# A nanobody against a DUF7674 domain

The surface we are looking at is a mostly helical patch on a DUF7674 domain-containing protein from Alphaproteobacteria, where greasy side chains lie among charged and polar ones. The binder modelled over it was a 117-residue nanobody.

Here is the target: MLARDDMFTPLLEADPTFLPRWREFLSEWSDEPDDLPLYVALGELAHHIIEMQRAGNTAALQKVFDVVERWHIEGDRYVSEAATIGLLEGIQNILVSGKSSEGVLGSDFEPYFGPETRRWWDKLYRFWDGDTSALQFDT

And here is the starting nanobody: QVQLVESGGGLVQSGDSLRLSCTASGRTSSILAMGWYRQAPGKRRELVADIMRDGAAIYADSVKGRFTISRDNTKDTVYLQMNSLKPEDTAVYYCNALLSNGIKQYWGKGTQVTVSS

Predicted starting complex, target first:
């Protein structure tokens, strides 16, 4: 079971090019080492993923999305929810805003999804289309 | 509980080479990545090179082809070979270590590199 303190280690191993953004995040929040706002780091990761797609880095993207699938399957409640509402929703929000996502479509990422990632990705779009029951994580 | 000691900095001429080293001590078995960052006066600290435990390395675009990061897997030491130095490489160079949980990091005190034209 992956917990919040272990969440980013497999990501950094999968894609070391995220290290500079990750180190900057840790430095910005060095006064809060026991309460890091990981959703901020997930926003940075969403931007990084879009940049990787624009650059055509398909091998690294596959490895990153293998980790995201692992977050959904092996993550505790925090990690699995963060994978959806922190990362996947973050990517969708950037794509809707248009400015930093020029030339990148949501469908560009679908080839990299495992089954759980695809399920929650589709549920997010249903939620924003008005189906407010689509994001129930079941208690 | 990791200490980092940099060495190898100095004053050199444009076109010269330098080799920086950084040795980690303490709980070094927990290090996931080691790297070099630099800060020039009035500038933000920036990536130079980073190397993962498995040897995967990344470089800033401004140093690709000129700088090489390497690691001695027996001594917990990382090296930065800096070739074809330019005045714009002048900075304090900091070693960094990131622990295996991906959260805790340590910085060295830095070593000055000055490249005169």
């Amino acid at each position: 079971m992956l917990a919040r303190d272990d969440m980013f280690t497999p990501l950094l191993e999968a894609d070391p090019t995220f290290l500079p953004r990750w180190r900057e995040f840790l430095s910005e929040w060095s006064d809060e080492p026991d309460d890091l706002p990981l959703y901020v780091a997930l926003g940075e990761l969403a931007h990084h993923i879009i940049e990787m797609q624009r650059a055509g880095n398909t091998a690294a993207l596959q490895k990153v999305f293998d980790v995201v699938e692992r977050w959904h399957i092996e993550g505790d409640r925090y990690v699995s929810e963060a994978a959806t509402i922190g990362l996947l929703e973050g990517i969708q929000n950037i794509l809707v805003s248009g400015k930093s996502s020029e030339g990148v479509l949501g469908s560009d990422f679908e080839p990299y999804f495992g089954p759980e990632t695809r399920r929650w990705w589709d549920k997010l779009y249903r939620f924003w289309d008005g189906d407010t029951s689509a994001l129930q994580f079941d208690t | 509980q990791v200490q980092l000691v940099e060495s190898g900095g100095g004053l050199v001429q444009s076109g010269d080479s330098l080799r920086l080293s950084c040795t980690a001590s303490g709980r070094t078995s927990s290090i996931l990545a080691m790297g070099w960052y630099r800060q020039a006066p009035g500038k933000r600290r920036e990536l130079v090179a980073d190397i993962m435990r498995d040897g995967a390395a990344i470089y800033a675009d401004s140093v690709k082809g000129r700088f090489t990061i390497s690691r001695d897997n027996t001594k917990d030491t990382v090296y930065l070979q800096m070739n074809s130095l330019k005045p714009e490489d002048t900075a304090v160079y900091y070693c960094n270590a990131l622990l295996s949980n991906g959260i805790k990091q340590y910085w060295g005190k830095g070593t000055q590199v000055t490249v005169s034209s």

Numbering runs sequentially along each chain, without an antibody scheme. Nothing was measured in a lab: every structure and every verdict came from a prediction model. A script chose the replacements, and each variant was built on the current lead, the best design up to then, and compared with it.

## Around the target's Arg23 and Pro16

Let's begin with Gln105Glu in the binder's CDR3, where glutamine lay against target Leu26 and hydrogen-bonded to Ser27. The model reported essentially unaltered binding, so the starting design stayed. Glutamate traded those contacts for a salt bridge to target Arg23, apparently an even exchange.

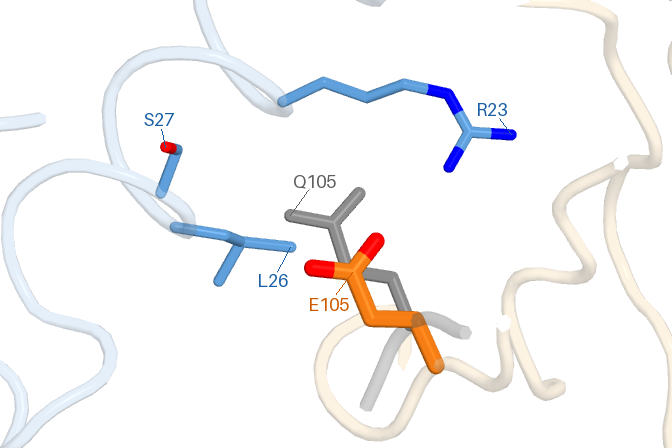
Gln105Glu beside target Arg23, Leu26 and Ser27, with the old side chain gray, the new one orange and the target blue. Dashes in these pictures mark polar contacts in a single prediction; the text goes by what most predictions agree on, which may be fewer bonds.

Next came Leu32Phe in CDR1 with Ile58Asn in CDR2. The leucine had touched target Leu12 and Glu13, the isoleucine Pro16, Thr17 and Pro20. Given this pair, the model expected greatly diminished binding and could not place the nanobody confidently. Crowding at 32 or lost nonpolar contact at 58 could be responsible.

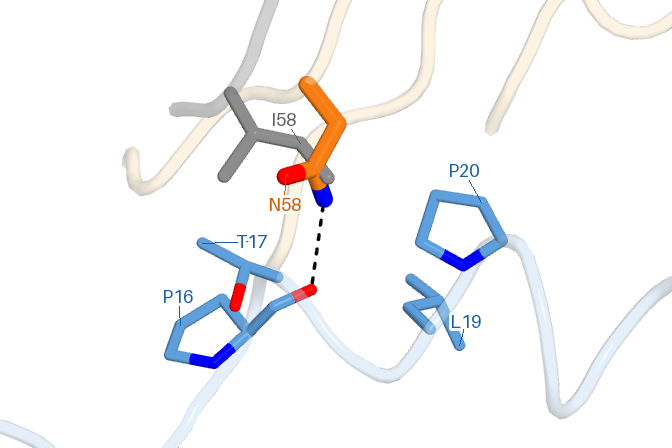
Ile58Asn near target Pro16, Thr17 and Pro20.

Asn96Glu replaced a CDR3 residue that rested on target Arg23 and hydrogen-bonded to it. This was flagged as a large predicted affinity loss, with no reliable complex. An acid beside arginine sounds attractive, but binder Asp50 already formed a salt bridge there, and another negative charge may have been costly to bury.

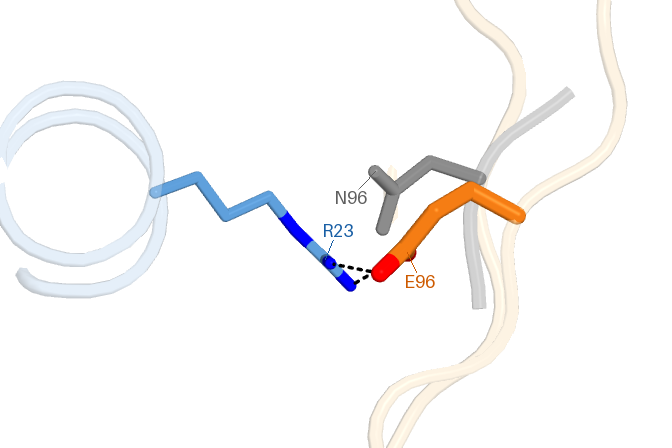
Asn96Glu beside target Arg23.

Met52Leu changed a CDR2 side chain lying across target Glu13, Pro16 and Leu19. The prediction was impaired binding, and it too was dropped. Leucine touched the same residues, so the contacts don't explain the loss; perhaps flexible methionine fitted better.

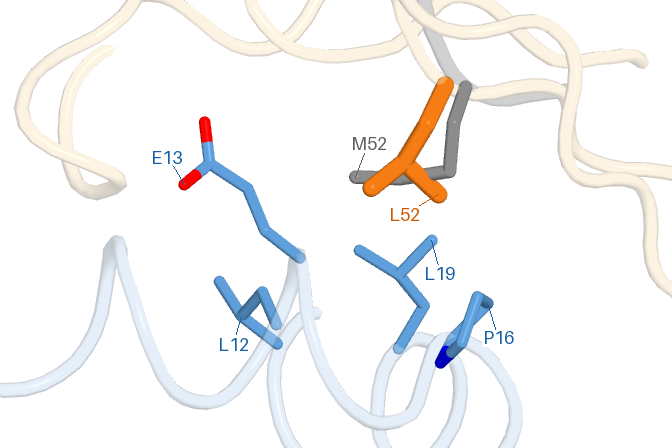
Met52Leu among target Leu12, Glu13, Pro16 and Leu19.

## CDR3 and its neighbours, from the target's Thr9 to Arg23

Ser100Gln altered a CDR3 residue with a backbone hydrogen bond to target Thr9. The model expected improved binding, and this became the current lead. The bond survived, and binder Ile103 gained contact with target Trp22, suggesting that the loop had settled differently.

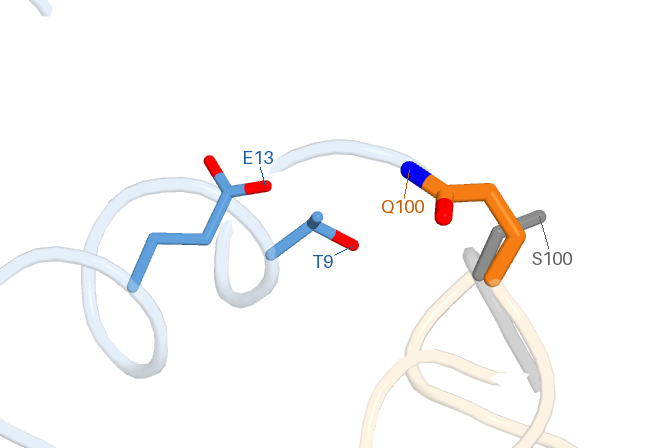
Ser100Gln near target Thr9 and Glu13.

Asn96Ile returned to the asparagine bonded to target Arg23. It registered as a predicted affinity gain and was carried forward. Isoleucine kept the contact without the hydrogen bond, and binder Ala33 gained a backbone hydrogen bond to Arg23. Binder Tyr37 lost its own bond to that arginine, and Met52 left target Leu19. Rearrangement around the arginine may have mattered more than isoleucine itself.

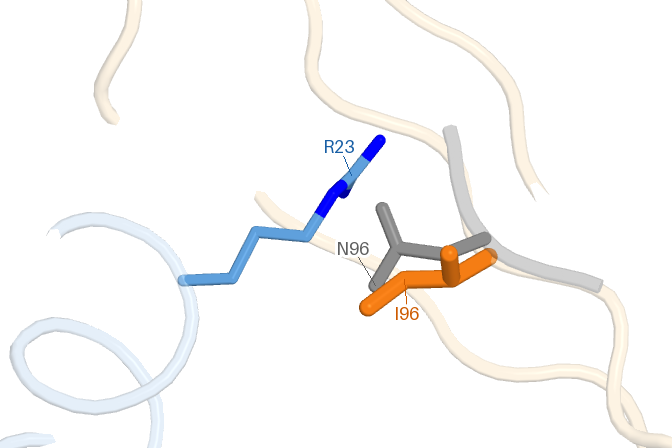
Asn96Ile against target Arg23.

Then came Met52Asp with Asn101Lys. The methionine now touched target Leu12, Glu13 and Pro16, while the asparagine made a backbone hydrogen bond to Thr9. Modelled binding was severely impaired, with no dependable placement. Aspartate would put charge on a greasy patch beside a glutamate, although the lysine may share the blame.

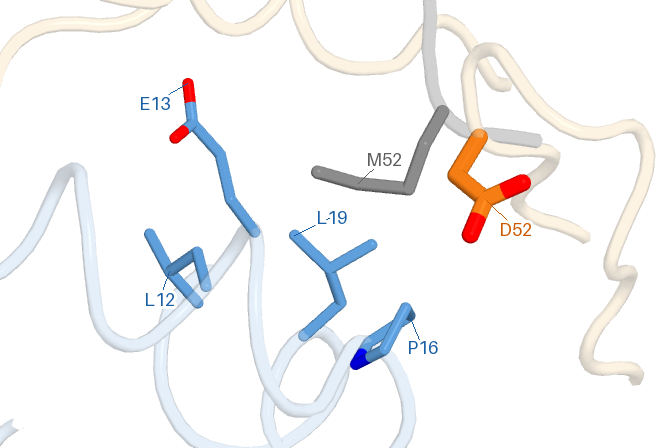
Met52Asp near target Leu12, Glu13, Pro16 and Leu19.

Leu98Tyr enlarged a CDR3 residue that only grazed target Leu12, Leu19, Trp22, Arg23 and Leu26. Expected binding fell sharply, and the model found no convincing complex. Light contact need not mean spare room: this enclosed spot was probably too small for tyrosine.

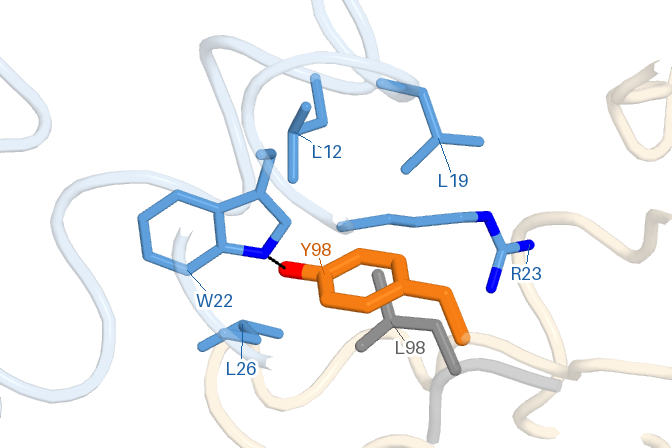
Leu98Tyr surrounded by target Leu12, Leu19, Trp22, Arg23 and Leu26.

Gly102Ala and Ile103Met arrived together in CDR3. The glycine had a backbone hydrogen bond to target Trp22, and the isoleucine touched Leu36. The pair showed a predicted affinity gain and became the current lead. Alanine kept the bond and leaned on Trp22, methionine reached target Asp5, Trp22 and Leu36, and binder Leu98 closed onto Trp22. Fuller packing around the tryptophan is a likely reason, though neither replacement can claim it alone.

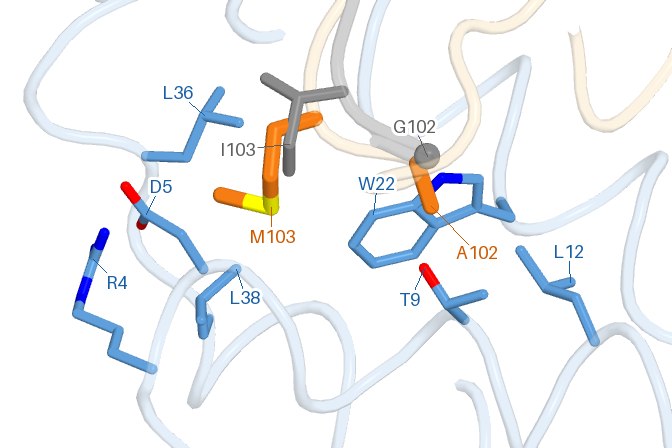
Gly102Ala and Ile103Met near target Asp5, Trp22 and Leu36.

## The target's Glu13, prolines and Arg23

Leu32Lys was paired with Ala56Leu in CDR2. Leu32 covered target Thr9, Leu12 and Glu13, while Ala56 just brushed Pro16. The model returned much weaker binding, even though lysine made a salt bridge to Glu13 and the new leucine met Pro16. The bridge may not have repaid the lost packing, or the bulk at 56 may have been unwelcome.

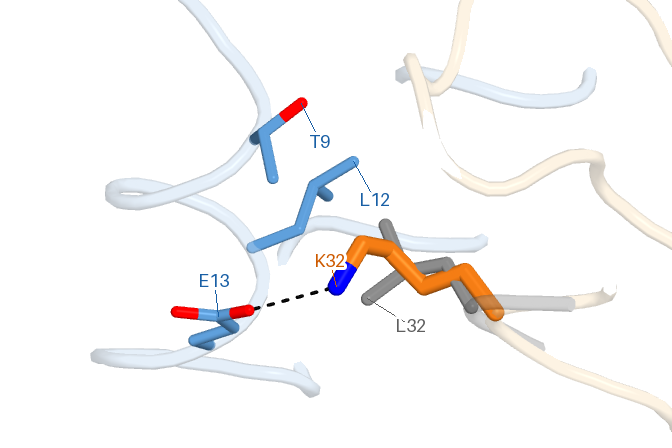
Leu32Lys beside target Thr9, Leu12 and Glu13.

Ile96Asn put the original residue back where isoleucine rested on target Arg23. Expected binding was about the same, so isoleucine stayed. The hydrogen bond to Arg23 returned, as did binder Met52's contact with target Leu19. Isoleucine's earlier advantage seems to have depended on the surrounding loop.

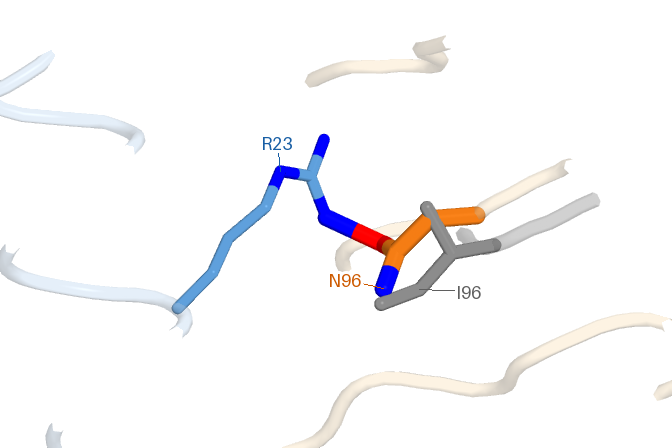
Ile96Asn against target Arg23.

Ile58Leu reshaped the side chain over target Pro16, Thr17 and Pro20. It was marked as making little difference to predicted affinity and was not kept. Leucine covered the same residues, so either branching pattern seemed to suit the prolines.

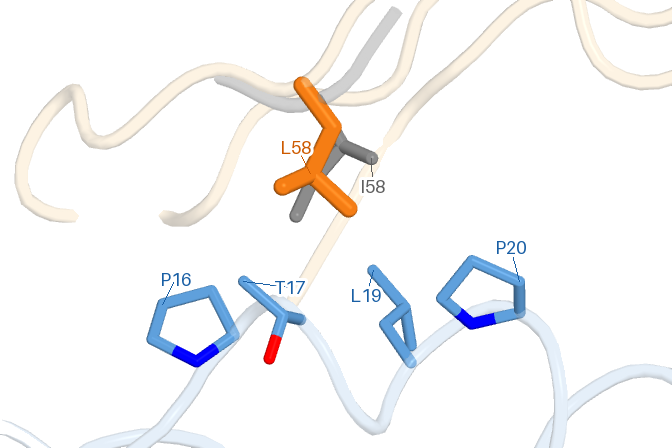
Ile58Leu over target Pro16, Thr17 and Pro20.

Ile96Phe came with Gln105Asp. The isoleucine touched target Arg23; the glutamine by now hydrogen-bonded to Arg23 and Ser27 and lay against Arg23 and Leu26. Modelled binding was badly impaired. Phenylalanine still met Arg23, but the shorter aspartate only skimmed Leu26, and binder Ala33 lost its bond to the arginine. Binder Met52 also shifted from target Leu12 to Leu19. Lost reach at 105, extra bulk at 96, or both could explain the drop.

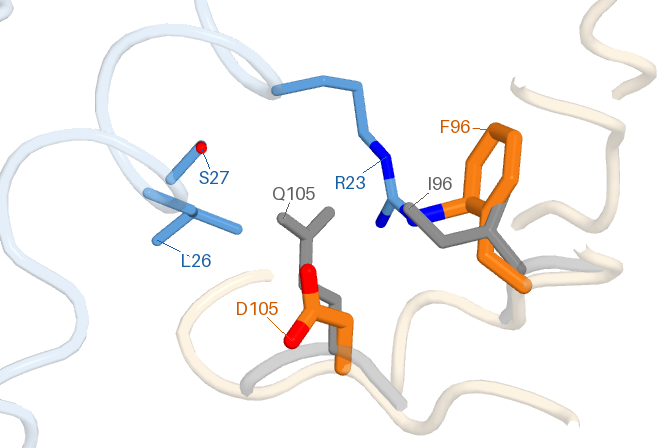
Ile96Phe and Gln105Asp near target Arg23, Leu26 and Ser27.

## From the target's Trp22 across to Pro16

Asp50Lys in CDR2 was combined with Ala102Ile. The aspartate touched target Leu19 and formed the salt bridge to Arg23, and the alanine sat against Trp22, bonded through the backbone. The model expected far poorer binding and offered no trustworthy arrangement. Lysine would face a like charge and isoleucine might crowd the tryptophan; we cannot separate the two.

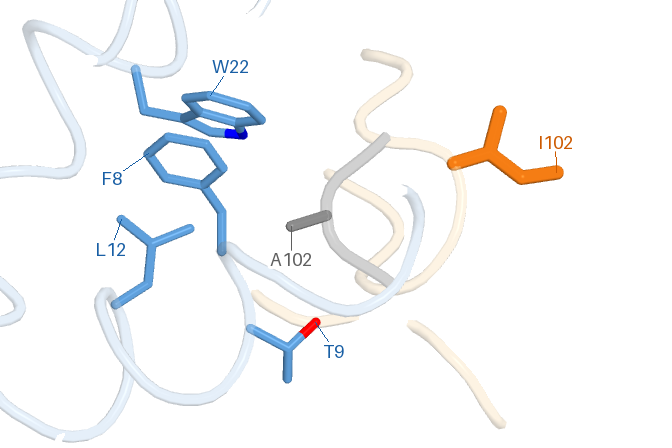
Ala102Ile, laid onto the earlier design's pose, near target Phe8, Thr9, Leu12 and Trp22.

Ile96Ala trimmed the side chain against target Arg23. Predicted affinity hardly moved, and the current lead stood. Alanine still touched the arginine, binder Trp107 joined it there, and Met52 regained target Leu19, so neighbours may have compensated.

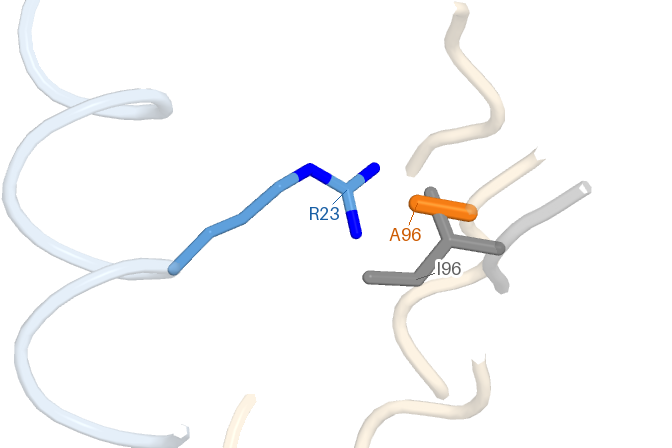
Ile96Ala beside target Arg23.

Ala56Ile and Leu98Arg changed the residues that brushed target Pro16 and pressed on Trp22, respectively. The prediction was heavily impaired binding, without a credible complex. A long positive side chain in a greasy hollow beside target Arg23 is the likelier culprit, though it was not tested alone.

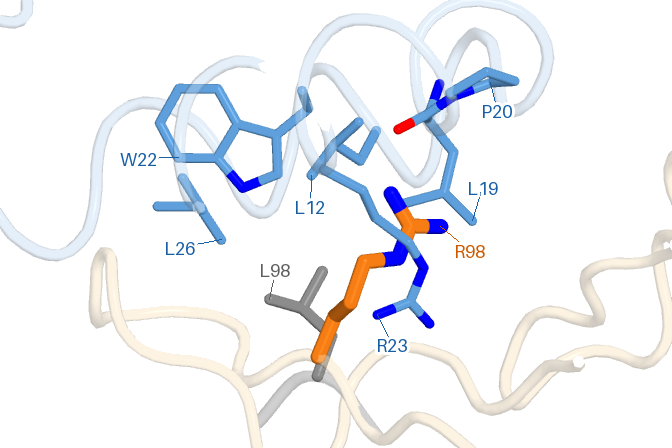
Leu98Arg, laid onto the earlier design's pose, among target Leu12, Leu19, Trp22, Arg23 and Leu26.

Ala56Val modestly enlarged the residue at the edge of target Pro16. The model expected roughly unaltered binding, so alanine remained. Valine made fuller contact with the proline, but this spot apparently had little to offer.

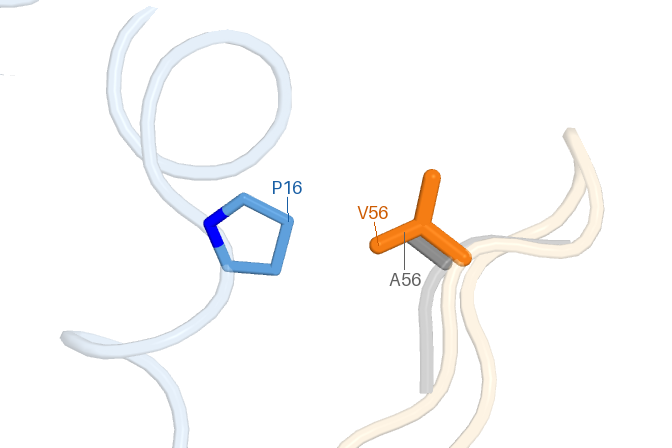
Ala56Val beside target Pro16.

Ile58Thr and Leu98Glu replaced the side chains covering target Pro16, Thr17 and Pro20 and touching Trp22. They were flagged for a steep predicted affinity loss, with no confident placement. Both put polar groups against largely nonpolar surface, and either could have done the damage.

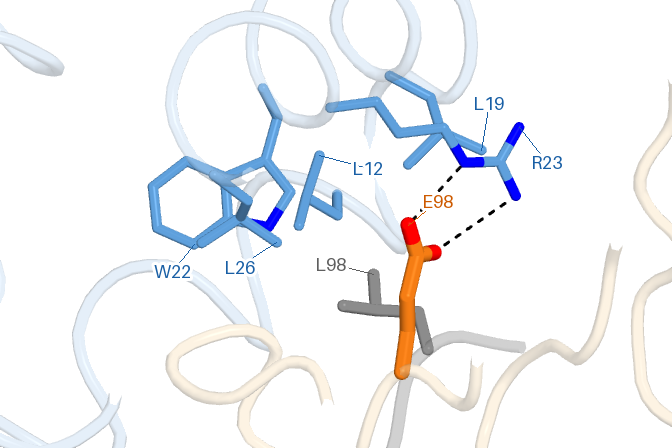
Leu98Glu among target Leu12, Leu19, Trp22, Arg23 and Leu26.

## What this surface asks of a binder

The best design carried Asn96Ile, Ser100Gln, Gly102Ala and Ile103Met. It was predicted to bind far better than the start, with a confidently modelled interface.

Here is its sequence: QVQLVESGGGLVQSGDSLRLSCTASGRTSSILAMGWYRQAPGKRRELVADIMRDGAAIYADSVKGRFTISRDNTKDTVYLQMNSLKPEDTAVYYCIALLQNAMKQYWGKGTQVTVSS

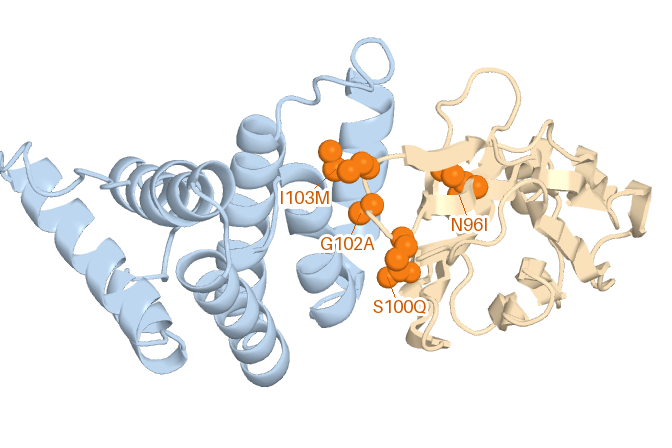
The final complex, with the target pale blue, the binder pale orange and the side chains that differ from the start as orange spheres.

So what did the predictions favor? First, snug nonpolar packing around target Trp22, supplied by binder Leu98, Ala102 and Met103. CDR3 also held backbone hydrogen bonds to target Thr9 and Trp22, and in the final model its Gln100 bonded to target Glu13.

Second, they favored greasy cover for target Leu12 and the prolines: binder leucine at 32, methionine at 52, and isoleucine or leucine at 58. Third, the best design met target Arg23 with a salt bridge from binder Asp50 and hydrogen bonds from Gln105, where glutamate had been tolerated early on. Binder position 96 accepted alanine, asparagine or isoleucine.

The clearest things to avoid were glutamate at binder position 96, tyrosine at 98 and, less severely, leucine at 52. Charges at 32, 52 or 98, polar residues at 58 and a charge reversal at 50 also accompanied large predicted losses, but always alongside another replacement, so those warnings are less certain.